The target is Plasmid stabilization protein from Hyphomicrobiales.

Target sequence: MNYAVSFAPTATADLEEVFDYIAGNSGEQIARNYVAEIYRYCLGLDTFPHRGTGRDDLLPGLRLVGFKHQATIAFLIEDTNVFIIRVFYGGRDIRFSDE

Starting minibinder sequence: MKHPRAVRFIRRLLEKGEPDSIEFALVMAAALDRELRPELLRAADRIAAKIDRGEPLSPEDREAARRLVEKLERRARQ

All structures and binding effects described here were computed, not measured.

## Candidate 1: Ser21 and Arg37

With Ser21→Gln and Arg37→His in the binder, predicted affinity fell sharply from that of the starting design. Ser21, in helix 2, had hydrogen-bonded to target Arg32, while Arg37, in helix 3, had bonded to the backbone of target Val5 and rested against target Leu43. The candidate could not be placed reliably on the target. Histidine may have been too short to reach that backbone, but neither replacement was tested alone.

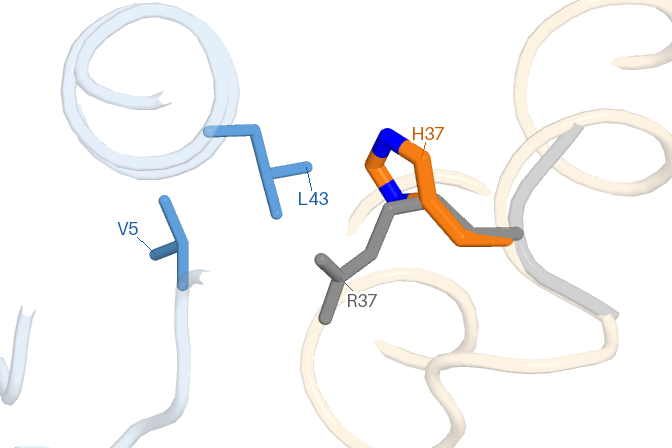
Arg37→His laid onto the earlier design's pose, with the old side chain gray, the new one orange and target Val5 and Leu43 blue. In every panel, a dashed line is a polar contact in that particular model; the discussion ignores those that don't recur across predictions.

## Candidate 2: Ala30 and Leu41

The pair Ala30→Ile and Leu41→Phe greatly underperformed the starting design in silico. Leu41, in helix 3, had leaned on target Leu43, which Ala30 only grazed from helix 2. No dependable binding geometry emerged. Both replacements added bulk near the same target residue, so crowding was a plausible cause.

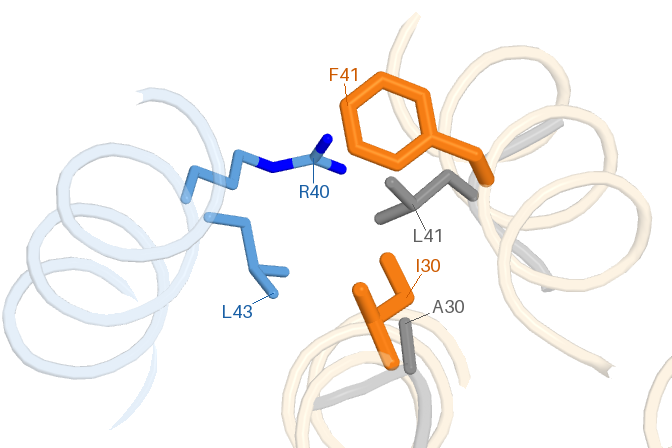
Leu41→Phe and Ala30→Ile laid onto the earlier design's pose, with target Arg40 and Leu43.

## Candidate 3: Asp20

Asp20→Glu was computed to be unfavorable, and the starting design remained the best design so far. In helix 2, Asp20 had lain against target Arg32 and formed a salt bridge with it. The new contacts were uncertain, but glutamate keeps the charge while adding a methylene group, which suggested that the extra length fitted poorly.

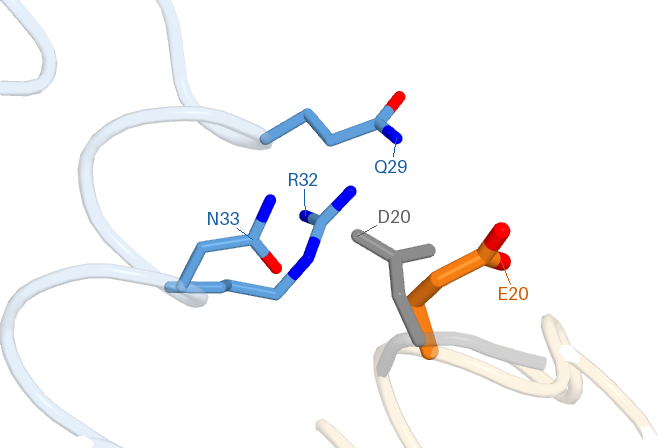
Asp20→Glu with target Gln29, Arg32 and Asn33.

## Candidate 4: Asp20, Arg34 and Val69

When Asp20→Ser, Arg34→Pro and Val69→Ile were made together, predicted affinity rose. Ser20 exchanged the salt bridge to target Arg32 for a hydrogen bond. In a binder loop, Arg34 had rested on target Ala4, whereas Pro34 just brushed target Val5. Position 69, in helix 4, had no lasting target contact before or after. Binder His3 also gained a hydrogen bond to the backbone of target Phe7.

A short polar side chain may have suited position 20, and proline may have stiffened the loop, but the credit could not be divided. All three replacements were carried forward.

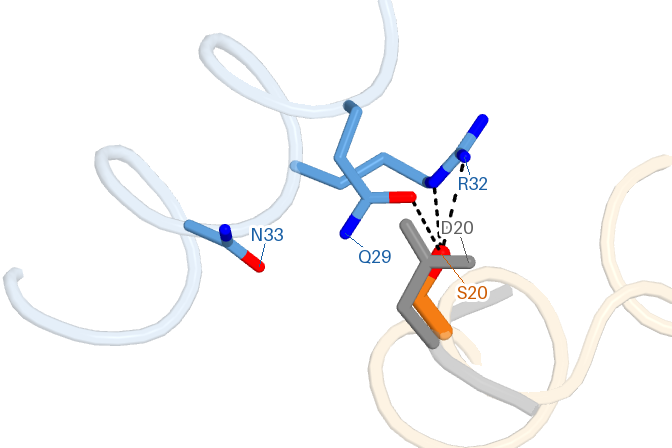
Asp20→Ser with target Gln29, Arg32 and Asn33.

## Candidate 5: Leu32

Leu32→Ser underperformed the best design so far in silico. The helix 2 leucine had only skimmed target Thr12, and serine made no persistent contact. Elsewhere, binder His3 lost its hydrogen bond to target Phe7 and its packing against target Pro9. The hydrophobic leucine may therefore have helped to hold the binder's N-terminal loop in place.

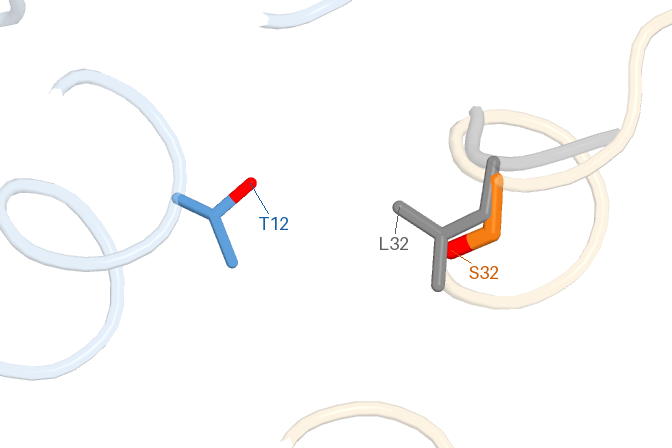
Leu32→Ser with target Thr12.

## Candidate 6: Ala64

Ala64→Glu left predicted affinity essentially unchanged, and the candidate was not kept. Neither side chain engaged the target from this helix 4 position, which probably explained why an added charge mattered so little.

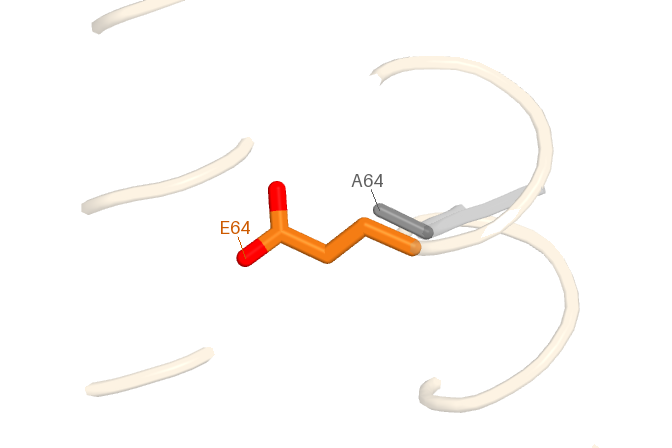
Ala64→Glu, with no target residue near enough to draw.

## Candidate 7: Arg5

After Arg5→Ile, predicted affinity fell steeply. Arg5, in helix 1, had formed a salt bridge with target Glu16. The new complex was too uncertain to inspect, but an uncharged isoleucine cannot form that ion pair, and its loss was the likely cost.

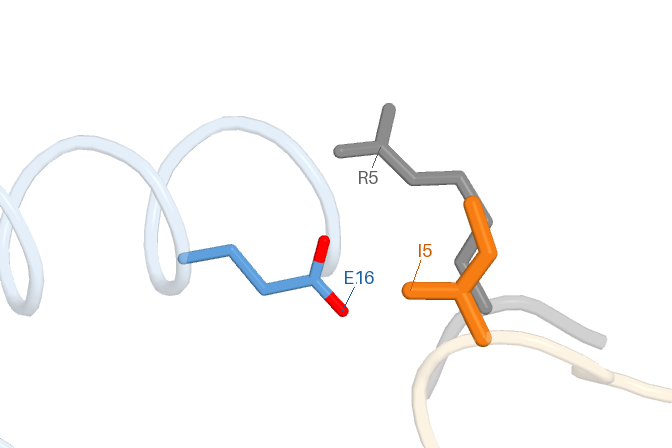
Arg5→Ile with target Glu16.

## Candidate 8: Phe24, Leu41 and Ala44

Together, Phe24→Tyr, Leu41→Phe and Ala44→Gly were computed to be highly unfavorable. Phe24, in helix 2, had nestled among target Phe19, Arg32, Val35, Ala36 and Tyr39. From helix 3, Leu41 had met target Leu43 and Ala44 had grazed target Arg40.

No trustworthy arrangement was found. Tyrosine may have pushed a hydroxyl into a largely nonpolar site, and glycine may have loosened the helix. Leu41→Phe had also featured in candidate 2, making it suspect without isolating its effect.

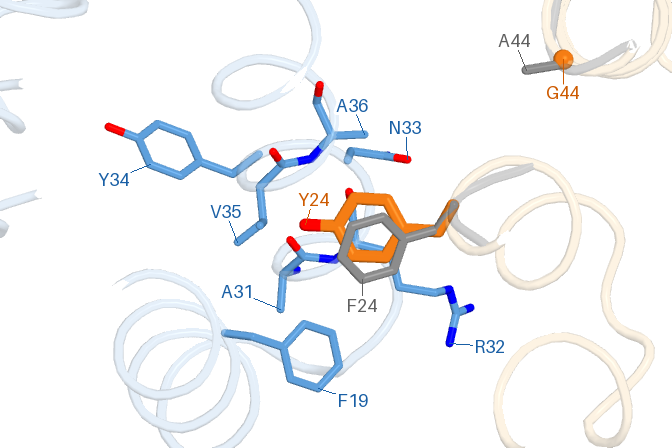
Phe24→Tyr and Ala44→Gly laid onto the earlier design's pose, with target residues including Phe19, Arg32, Val35 and Ala36.

## Candidate 9: Leu40

The binder replacement Leu40→Ala outperformed the best design so far by a wide margin in silico and was carried forward. Neither leucine nor alanine at this helix 3 position touched the target consistently, so the contacts did not explain the gain. A change in how the binder's own helices packed was one possibility.

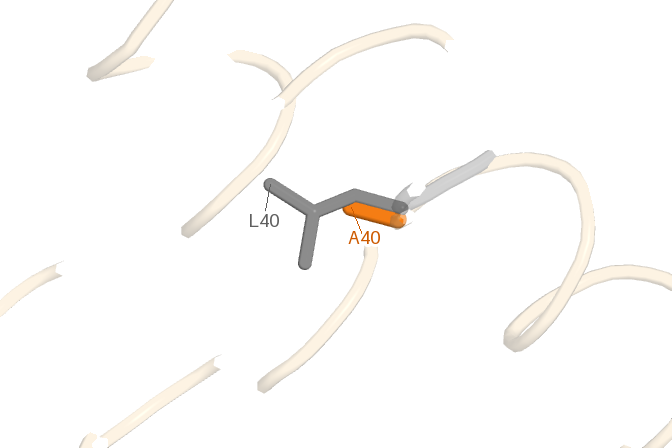
Leu40→Ala, with no target residue near enough to draw.

## Candidate 10: Lys16, Phe24 and Met28

Combining Lys16→Thr, Phe24→Leu and Met28→Pro made predicted affinity fall sharply. Lys16, in helix 1, had formed a salt bridge with target Glu28, Phe24 had filled the patch around target Phe19 and Val35, and Met28 had lain against target Tyr39. The candidate's placement was unresolved. Proline lacks the backbone NH that helical hydrogen bonding needs, so it may have distorted helix 2, although this result could not separate the three replacements.

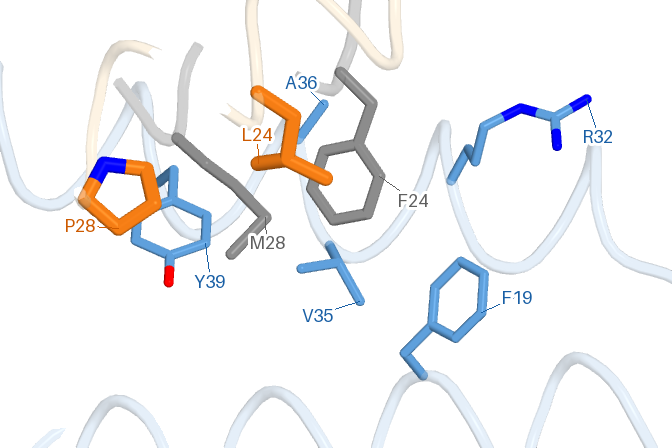
Phe24→Leu and Met28→Pro with target Phe19, Arg32, Val35, Ala36 and Tyr39.

## Candidate 11: Phe9

Phe9→Tyr was computed to be strongly unfavorable. Phe9, in helix 1, had packed against target Phe19, which tyrosine hardly reached. Binder His3 also lost its packing against target Phe7 and Ala8. The only addition was a hydroxyl, which may have been too polar or too bulky for this aromatic contact and so shifted the binder.

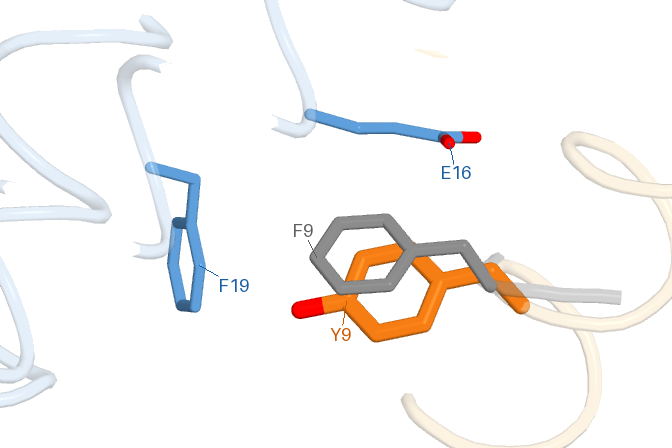
Phe9→Tyr with target Glu16 and Phe19.

## Candidate 12: Val27

The Val27→Tyr candidate heavily underperformed the best design so far in silico. The compact valine in helix 2 had fitted against target Tyr39 and Arg40. With tyrosine, no convincing complex was obtained, perhaps because the ring needed more room than the facing helices allowed.

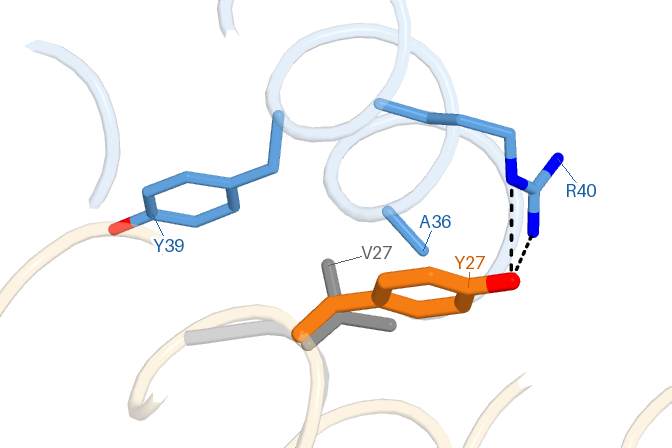
Val27→Tyr with target Ala36, Tyr39 and Arg40.

## Candidate 13: Phe24 and Ala64

With Phe24→Leu and Ala64→Glu, predicted affinity rose substantially, and both replacements entered the best design so far. Leu24 kept the contacts with target Phe19, Arg32, Val35 and Ala36 but gave up Tyr39. Binder Ser20 now also pressed against target Arg32, while Glu64 still had no stable partner on the target.

Because Ala64→Glu alone had been neutral in an earlier background, leucine was the likelier source of the gain. Its smaller, branched side chain may have seated better than a flat ring. This also suggested that the loss in candidate 10 had come from its other replacements.

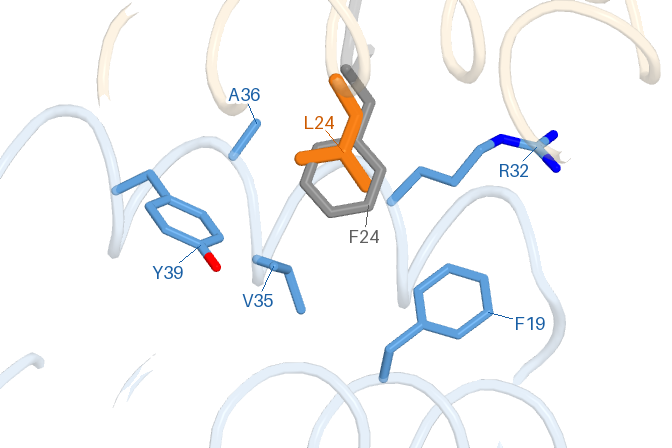
Phe24→Leu with target Phe19, Arg32, Val35, Ala36 and Tyr39.

## Candidate 14: Lys16 and Leu72

Lys16→Ala with Leu72→Ala roughly matched the best design so far in silico, and neither was retained. Ala16 lost the salt bridge to target Glu28, and the bridge from binder Glu18 to target Arg32 disappeared too. Position 72, in helix 4, had no sustained target contact in either form. These ion pairs seemed dispensable, as salt bridges can be when water competes for the charges.

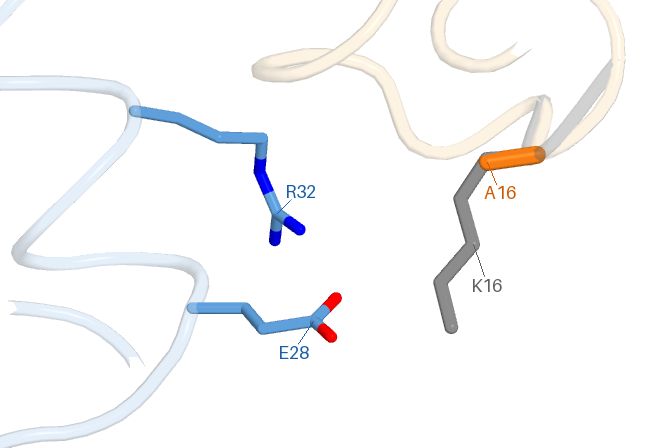
Lys16→Ala with target Glu28 and Arg32.

## Candidate 15: Met28

Met28→Phe caused a large fall in predicted affinity. Methionine had rested on target Tyr39 from helix 2, whereas the phenylalanine candidate had no well-defined position on the target. Both residues are hydrophobic, so shape probably mattered: a slender, flexible chain can fit where a rigid ring cannot.

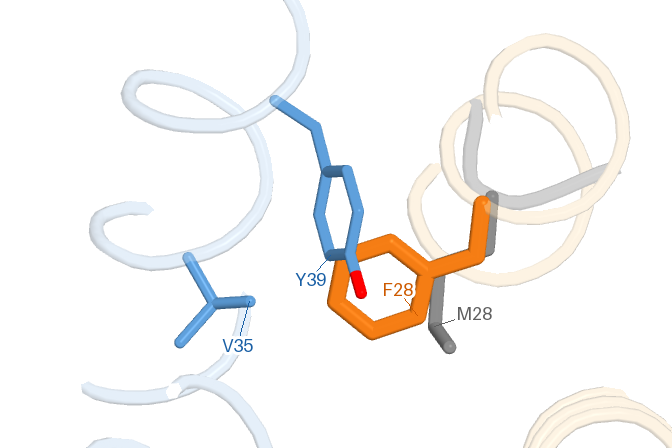
Met28→Phe laid onto the earlier design's pose, with target Val35 and Tyr39.

## Candidate 16: Leu24

Leu24→Val was computed to be unfavorable. Valine still met target Arg32, Val35 and Ala36 but no longer reached target Phe19. Taken with the earlier candidates, this suggested a preferred size at position 24, with valine too short, aromatic rings less well accommodated, and leucine in between.

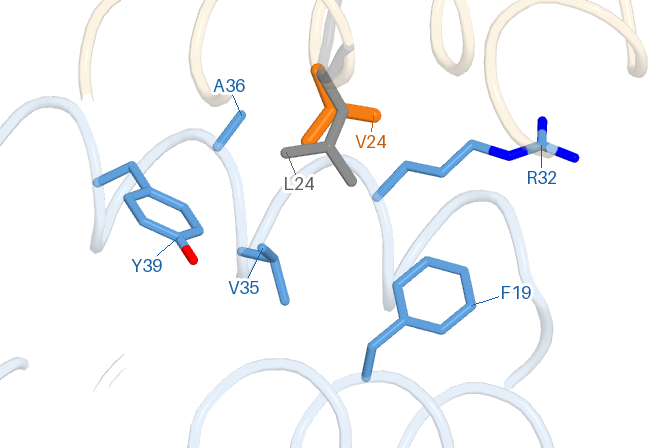
Leu24→Val with target Phe19, Arg32, Val35, Ala36 and Tyr39.

## Candidate 17: Leu13

Following Leu13→Val, predicted affinity stayed about level, and leucine was retained. Leu13, in helix 1, had made only glancing contact with target Arg32, and valine made none that lasted. So marginal a contact apparently contributed little.

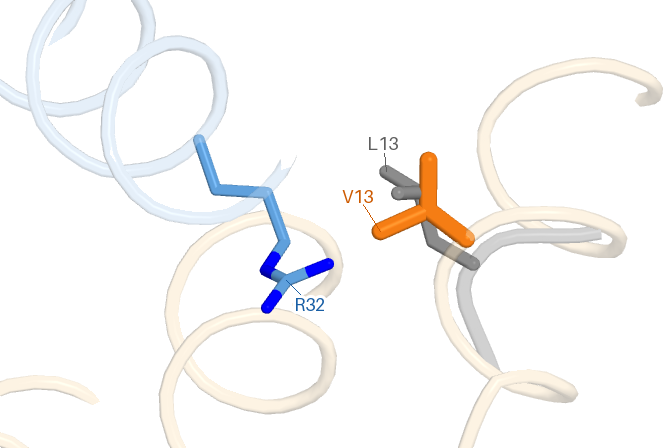
Leu13→Val with target Arg32.

## The overall best design

Candidate 13 ranked highest, far outperforming the starting design in silico, and its interface was modelled with confidence. It carried Asp20→Ser, Phe24→Leu, Arg34→Pro, Leu40→Ala, Ala64→Glu and Val69→Ile.

Final sequence: MKHPRAVRFIRRLLEKGEPSSIELALVMAAALDPELRPEALRAADRIAAKIDRGEPLSPEDREEARRLIEKLERRARQ

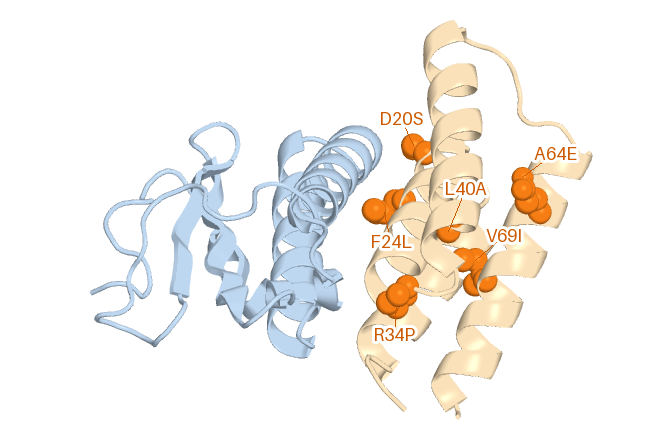
The whole final complex, with the target pale blue, the binder pale orange and the side chains that differ from the start as orange spheres.

## What this target wants from a binder

The predictions favored modestly sized nonpolar side chains along binder helix 2: Leu24 reaching target Phe19, Arg32, Val35 and Ala36, with Val27, Met28 and Ala31 against target Tyr39. Binder Phe9 on target Phe19 and binder Leu41 on target Leu43 extended this surface.

Around it, the favored design paired a positive side chain, Arg5, with target Glu16, and a short polar one, Ser20, with target Arg32. Binder His3 and Arg37 hydrogen-bonded to the target backbone at Phe7 and Val5. Binder Glu23 and Asp45 offered negative charge to target Arg40, although these two, like His3 and Ala31, were never varied. The predictions also preferred alanine at binder position 40 and leucine at 32 despite little or no target contact, while changes at 13, 16, 64 and 72 were tolerated.

The computed results argued against aromatic rings at binder positions 27 and 28, tyrosine at 9, isoleucine at 5, glutamate at 20 and valine at 24. Proline at 28, tyrosine at 24, histidine at 37 and phenylalanine at 41 were doubtful choices too, though seen only in combinations. Overall, the predictions rewarded a close fit of shape over added bulk.